Researcher: This site mixes acidic side chains, which are costly to strip of water, with nonpolar groups and a cysteine-rich loop. How does a nanobody fit such a surface?
The target, a 2Fe-2S iron-sulfur cluster binding domain-containing protein from Pseudomonadota: MPTIKYIEANGTEHEVEVAVGENLMQAALDNMINGILGDCGGACACATCHCYVDDAWTGKIPAADDVEKDLLDMAVDPQENSRLACQIIVSEDMDGLTLRLPESQF
The starting nanobody: QVQLVESGGGLVQAGDSLRLSCAASGRTFTLTLMGWFRQAPGKERERVASILVREGAADYADSVKGRFTISRDNAKRTLYLQMNTLKPEDTAVYYCAAVNRYLDLYWGQGTQVTVSS

Here is the predicted structure of the unmutated complex.
């Protein structure tokens, strides 16, 4: 199982093992990680699963599609490395993937 | 299926106030997030403000903080943008947007706001 690293805005780090095929929003919720709200059920509907992908990883995971990019514009403090965590599905080549969480989702 | 209709745009002078409305109809009970965007001629569309429909928490682009206020009247299913202290750089077509829990994104037709000096 790949190990995913979440870094909360206050610097608190979490390393969690995540099954291949699971999304990164659900993995954060299952591990009680602060900074991701889970009420969208993986549908990306509320833009409250916003995260920042570490620059070392942005070219190594599938890119956001146009719909995700439009939804990211509605998120708080969007940046070039912004993603919706529910849209990142864990694959075997993601061991060590690092995400940073925004100070607030709203 | 959700329909969004903006109104309240117009020509005003710098320093004036204007209130935009966005009437939502259809299956609006599934909406989770709404917002205002704007696009000036020759520029990319940019976010102005967004609001969580249930929670009411709002966020603003830096360029409008302190001047613009987003709000929603759930009974009327209407989103508002109160724009105070308008500047010529606020001139744009303003669009209402909404997202439902199923990732469907809806846009209004836009309403023109023109701020003359």
């Amino acid at each position: 199982m790949p190990t995913i690293k979440y870094i909360e805005a206050n610097g608190t780090e979490h390393e969690v093992e995540v099954a291949v095929g699971e999304n990164l929003m659900q993995a954060a919720l299952d591990n009680m990680i602060n900074g991701i709200l889970g009420d969208c059920g993986g549908a990306c509907a509320c833009a409250t699963c916003h995260c920042y992908v570490d620059d070392a990883w942005t070219g190594k995971i599938p890119a956001a599609d146009d719909v995700e990019k439009d939804l990211l514009d509605m998120a708080v403090d969007p940046q070039e490395n912004s993603r919706l965590a529910c849209q990142i599905i864990v694959s075997e080549d993601m061991d060590g993937l690092t995400l940073r969480l925004p100070e607030s989702q709203f | 299926q959700v329909q969004l209709v903006e109104s309240g745009g117009g020509l005003v002078q710098a320093g004036d106030s204007l209130r935009l409305s966005c009437a939502a109809s259809g299956r609006t009970f599934t909406l989770t997030l709404m917002g205002w965007f704007r696009q000036a001629p020759g520029k990319e569309r940019e976010r102005v403000a967004s609001i969580l429909v249930r929670e009411g928490a709002a966020d603003y682009a830096d360029s409008v903080k302190g001047r613009f206020t987003i709000s929603r009247d759930n009974a009327k299913r209407t989103l508002y943008l109160q724009m105070n202290t308008l500047k010529p750089e606020d001139t744009a077509v303003y669009y209402c947007a909404a997202v439902n829990r199923y990732l469907d994104l809806y846009w209004g037709q836009g309403t023109q706001v023109t701020v003359s000096s």

Modeller: Nothing here is measured; all structures and binding effects are computed. Numbering is sequential along each chain, with no antibody scheme. At the start, the nanobody's CDR1 touches target A45 and M74, CDR2 gathers around target F106, and CDR3 meets target D70 and L71. Framework residues join in at target D70, D73 and M74.

Researcher: How do G35T in CDR1, D59Y in CDR2 and R101N in CDR3 affect the bound state?

Modeller: It is predicted to be destabilised. Binder D59 rests against target V76 and F106, while the other two only graze the target. The mutant has no reliable pose, so I cannot single out a cause.

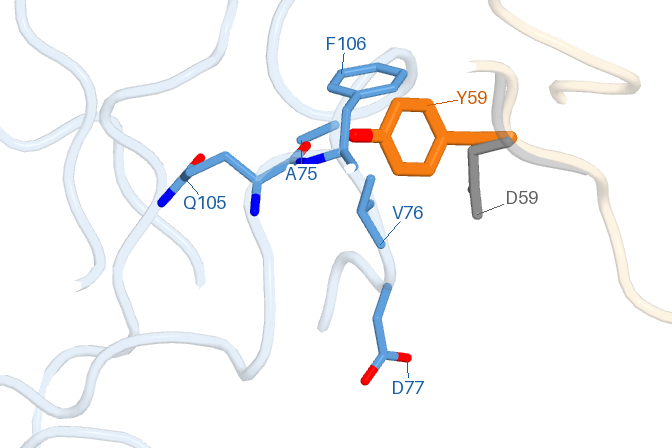
D59Y overlaid on the earlier pose near target V76 and F106, with the old side chain gray, the new one orange and target residues blue. In every panel, a dashed line is a polar contact in that particular model; a bond that most other predictions lack is treated as absent in the text.

Researcher: Is L103W with L105Y, both in CDR3, favourable or unfavourable for binding?

Modeller: Unfavourable, in the prediction. Binder L103 touches target C44 and L71, and binder L105 touches target D70. The two larger rings may crowd the interface, but the placement is too uncertain to tell.

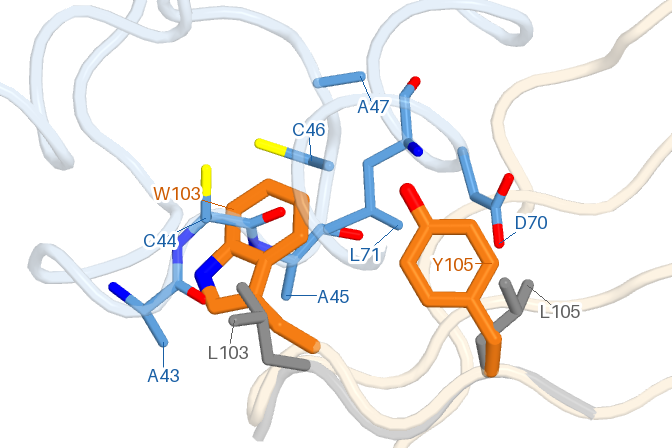
L103W and L105Y overlaid on the earlier pose near target C44, D70 and L71.

Researcher: Is a mutant with T30I in CDR1, R101E and L103W a stronger binder?

Modeller: Yes, it is predicted to be stronger, and becomes the current lead. Binder W103 hydrogen-bonds to the target's C44 backbone and reaches further than leucine, to A45, V67, E68, L84, C86 and Q87. An indole suits such a spot, offering a broad face and a donor. Binder I30 makes no lasting contact and E101 only skims the target, but the mutations arrive together and share the credit.

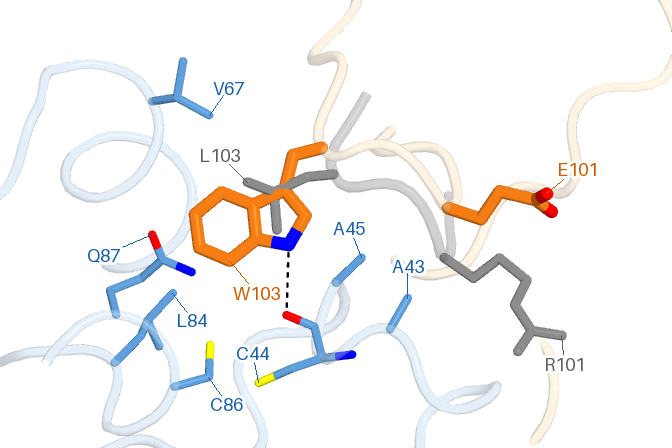
L103W and R101E beside target A43, C44, V67 and Q87.

Researcher: True or false: relative to the current lead, W103N favours binding.

Modeller: False; predicted binding is about unchanged. Asparagine keeps only target A45 and L71, and binder T32 loses its hydrogen bond to the target's A45 backbone, though binder L33 gains target F106. The contacts don't explain this tolerance, which cautions against crediting tryptophan alone. W103 stays.

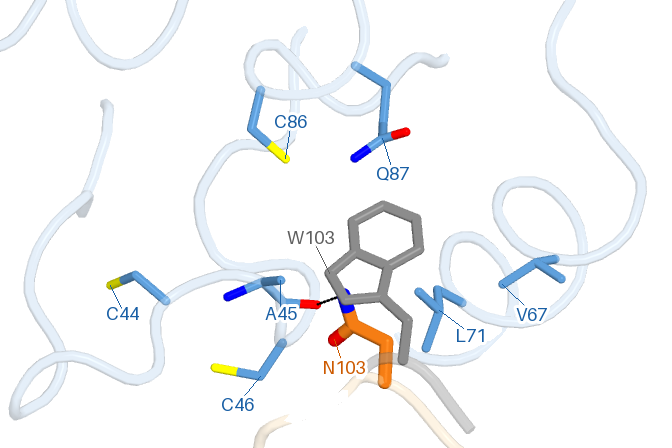
W103N near target C44, A45 and L71.

Researcher: Is I51L in CDR2 better, worse or the same for binding?

Modeller: Worse, as modelled. Isoleucine just brushes target F106, and leucine has no persistent contact. So small a change hardly explains the result; the different branching might disturb the loop's support.

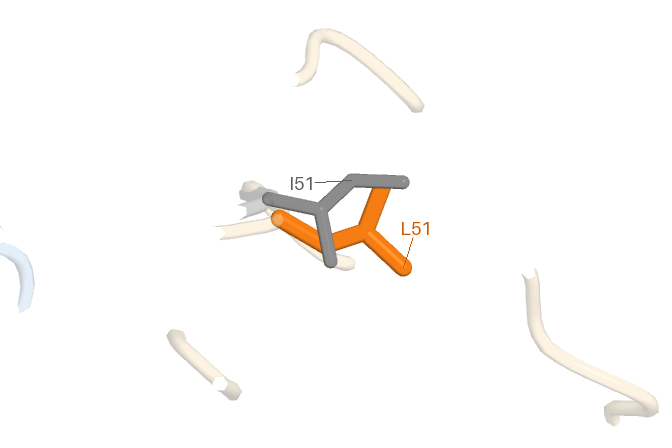
I51L, with no target residue close enough to draw.

Researcher: What do F29D in CDR1 and L105F do to binding?

Modeller: Improvement, by prediction, and this mutant becomes the current lead. Binder F105 keeps target D70 and adds L71, a nonpolar partner suited to a phenyl ring. Binder W103 gains a hydrogen bond to the target's A43 backbone. Position 29 makes no stable contact either way, yet its share cannot be separated.

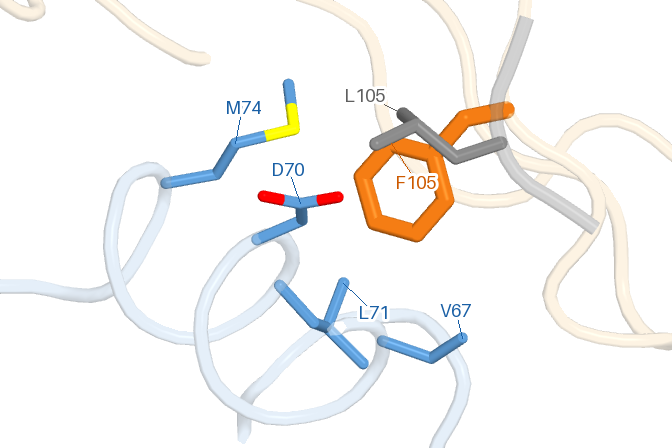
L105F beside target D70 and L71.

Researcher: How would you characterise the impact of N100F, in CDR3, on the bound state?

Modeller: The model has it destabilised. Either side chain only grazes target A45. Binder F105 gains target M74, but binder W103 loses its bond to target A43, and binder T32 packs less against target A45. The ring may shift the loop without finding a partner itself.

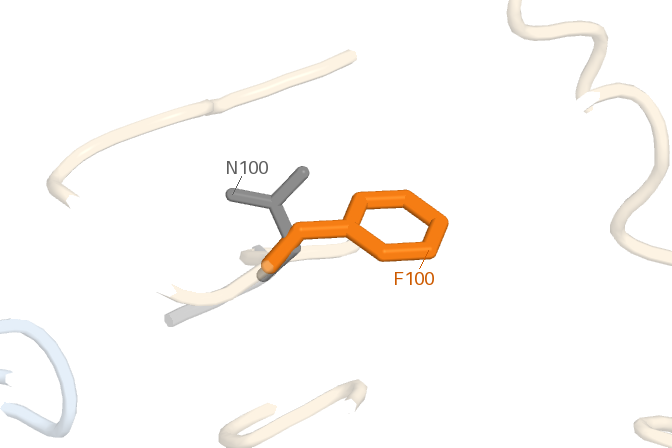
N100F, with no target residue within drawing range.

Researcher: Is S50I in CDR2 favourable or unfavourable?

Modeller: It is computed to be unfavourable. Serine hydrogen-bonds to the target's M74 backbone. Isoleucine still touches target M74 and F106 but has no hydroxyl to make that bond. Binder R47 picks up the target's A75 backbone, which apparently does not compensate.

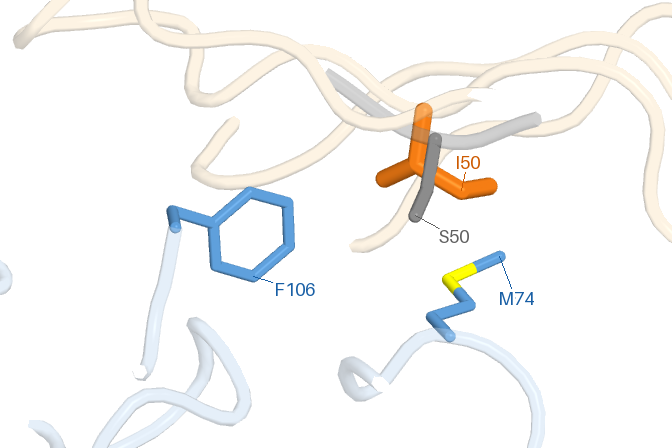
S50I against target M74 and F106.

Researcher: Does T32I with L33I, both in CDR1, give a stronger binder?

Modeller: No, a far weaker one is predicted. Binder position 32 trades its hydrogen bond to target A45 for contact with C46. Binder position 33 keeps target M74 but loses C46 and F106. Binder E55 also approaches target D39, pairing like charges. Any of these could contribute.

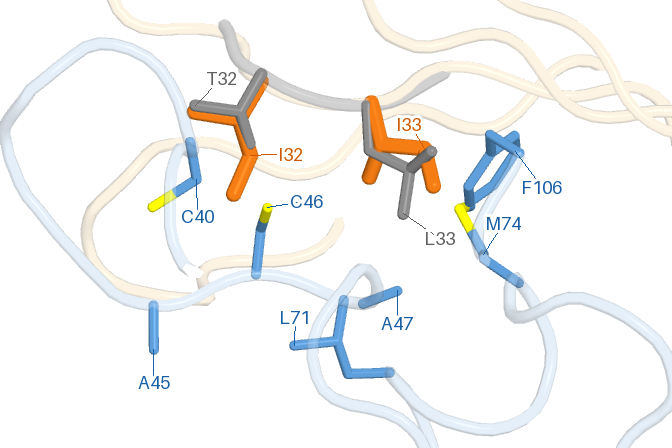
T32I and L33I near target A45, C46, M74 and F106.

Researcher: True or false: E101F with W103K favours binding.

Modeller: False; it is expected to disfavour binding. Binder F101 settles against target C40 and A43. Binder K103 keeps the bond to target A43 but loses E68, L84, C86 and Q87. A charge beside the target's nonpolar V67 and L71 may be costly, though neither mutation is isolated.

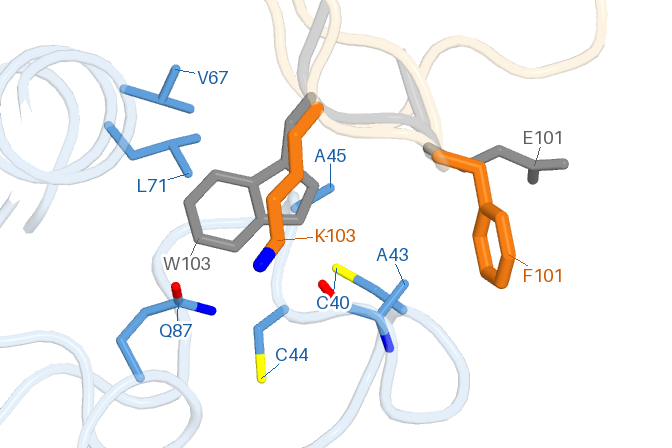
E101F and W103K near target C40, A43, V67 and L71.

Researcher: Is D59E better, worse or the same as the current lead?

Modeller: Far worse, in the prediction. Aspartate lies against target V76 and F106, whereas the glutamate mutant has no trustworthy placement. The charge is unchanged, so I infer that the side chain's length or geometry matters.

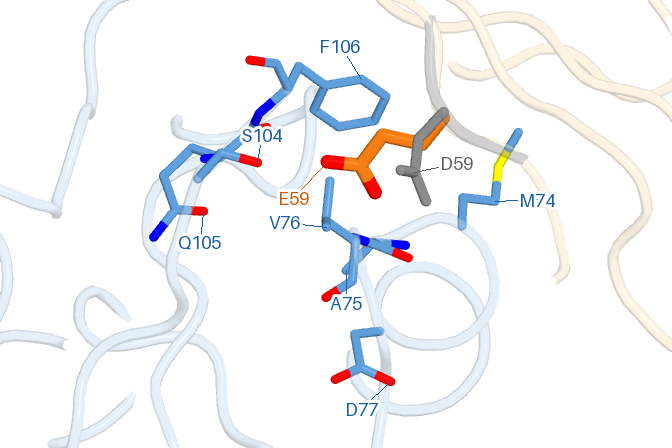
D59E overlaid on the earlier pose near target V76 and F106.

Researcher: Give a verdict on A97V, at the base of CDR3.

Modeller: Improvement, as computed, making this the current lead. Alanine hardly reaches target M74, while valine packs against it. The added methyl groups plausibly fill a gap beside the nonpolar methionine, and here the credit belongs to one mutation.

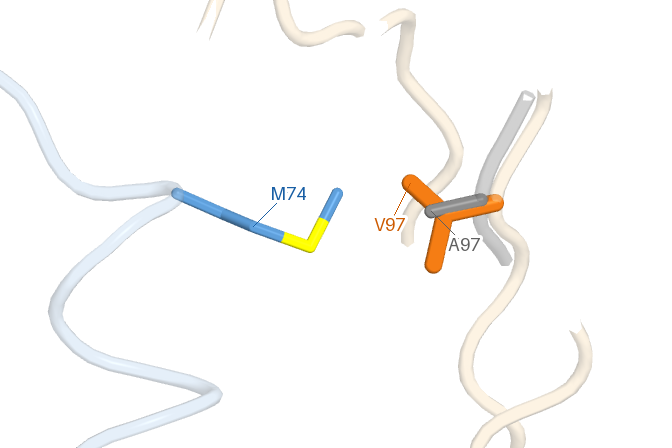
A97V beside target M74.

Researcher: What do G35R, L52T and D59G do to the bound state?

Modeller: It is predicted to be strongly destabilised, with no dependable pose. Binder L52 in CDR2 covers target C46, T48 and F106. Shrinking it and D59 probably removes packing, while arginine may not fit where glycine sits near target M74.

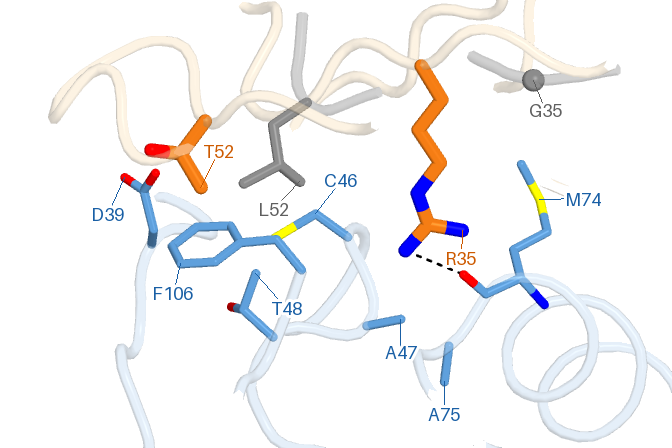
G35R and L52T near target C46, T48, M74 and F106.

Researcher: Are A57P in CDR2, W103N and F105L together favourable or unfavourable?

Modeller: Strongly unfavourable, by prediction, and the pose is unresolved. Binder A57 touches target F106, and proline could distort its backbone. Removing both CDR3 rings from around target L71 may also matter, although W103N alone is tolerated in an earlier lead.

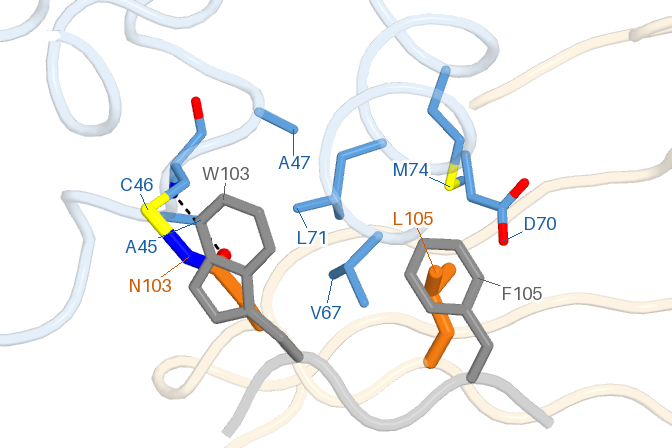
W103N and F105L near target A45, V67, D70 and L71.

Researcher: Is the R54V mutant, in CDR2, a stronger binder?

Modeller: No, it is modelled to bind about as well. Neither side chain holds a contact with the target, which probably explains the indifference. R54 stays.

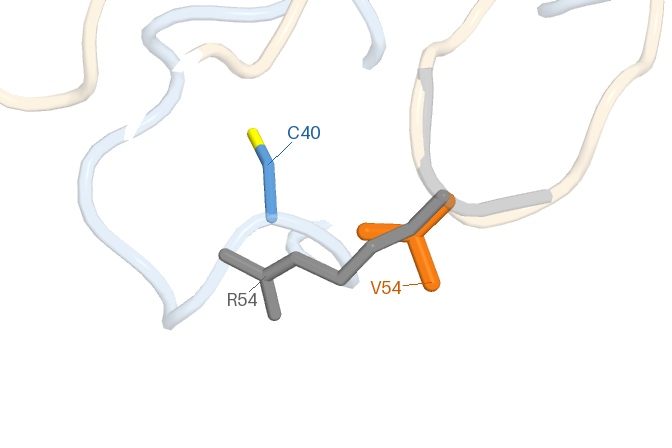
R54V with target C40 nearby.

Researcher: True or false: L33F, A58R and E101S together favour binding.

Modeller: False; they are predicted to disfavour it greatly. Binder L33 fits against target C46 and M74, where a ring might be too bulky; the other two positions are peripheral. Without a credible pose, that remains conjecture.

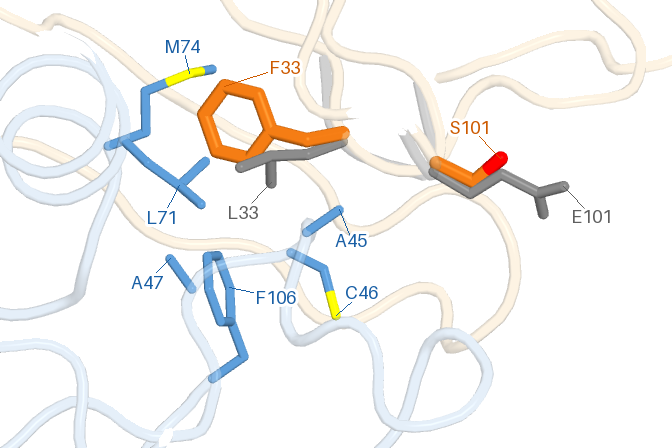
L33F and E101S overlaid on the earlier pose near target A45, C46 and M74.

Researcher: Is L33I with A57L better, worse or the same?

Modeller: About the same, as predicted, so the current lead stands. Binder I33 keeps target C46 and M74 and adds F106, which binder L57 touches as alanine does. This hints that T32I drives the earlier paired loss, although the backgrounds differ.

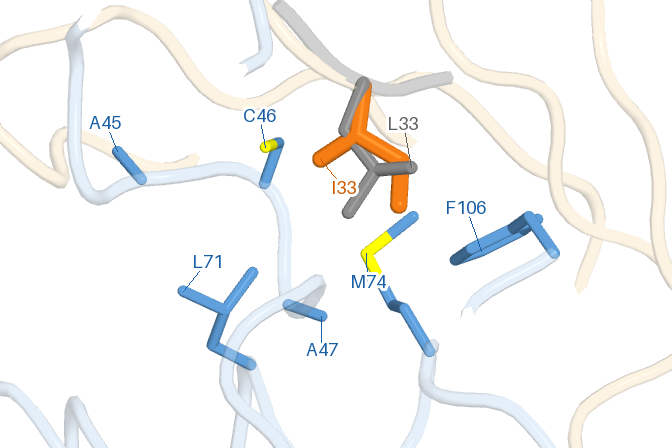
L33I near target C46, M74 and F106.

Researcher: Which design is best overall?

Modeller: The one carrying F29D, T30I, A97V, R101E, L103W and L105F. It is predicted to bind far better than the start, with moderate confidence in its interface.
Its sequence: QVQLVESGGGLVQAGDSLRLSCAASGRTDILTLMGWFRQAPGKERERVASILVREGAADYADSVKGRFTISRDNAKRTLYLQMNTLKPEDTAVYYCVAVNEYWDFYWGQGTQVTVSS

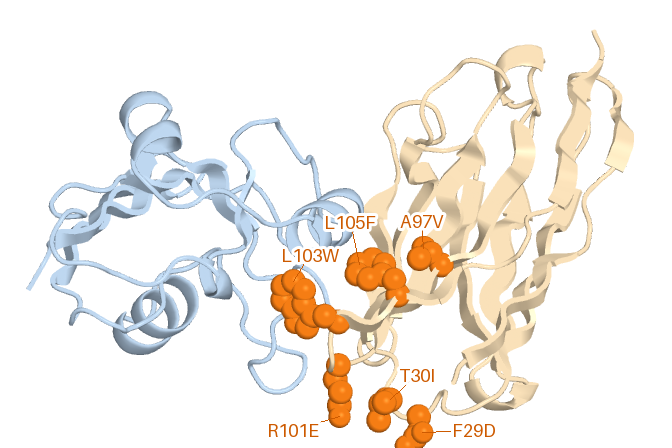
The final complex, with the target pale blue, the binder pale orange and the mutated side chains as orange spheres.

Researcher: What does this target want from a binder?

Modeller: The predictions favour nonpolar cover for target M74, L71 and F106, plus hydrogen bonds to exposed backbone. On the binder, that means valine at 97, aliphatic side chains at 33 and 52, and the framework's F37. W103 and F105 belong to the preferred combination around target L71, though neither is shown to be essential. The predictions also favour serine at 50, probably threonine at 32, and the short aspartate at 59, where every mutant that replaces it loses a reliable pose. They disfavour leucine at 51 and phenylalanine at 100, and, less certainly, bulk at 35 or a charge at 103.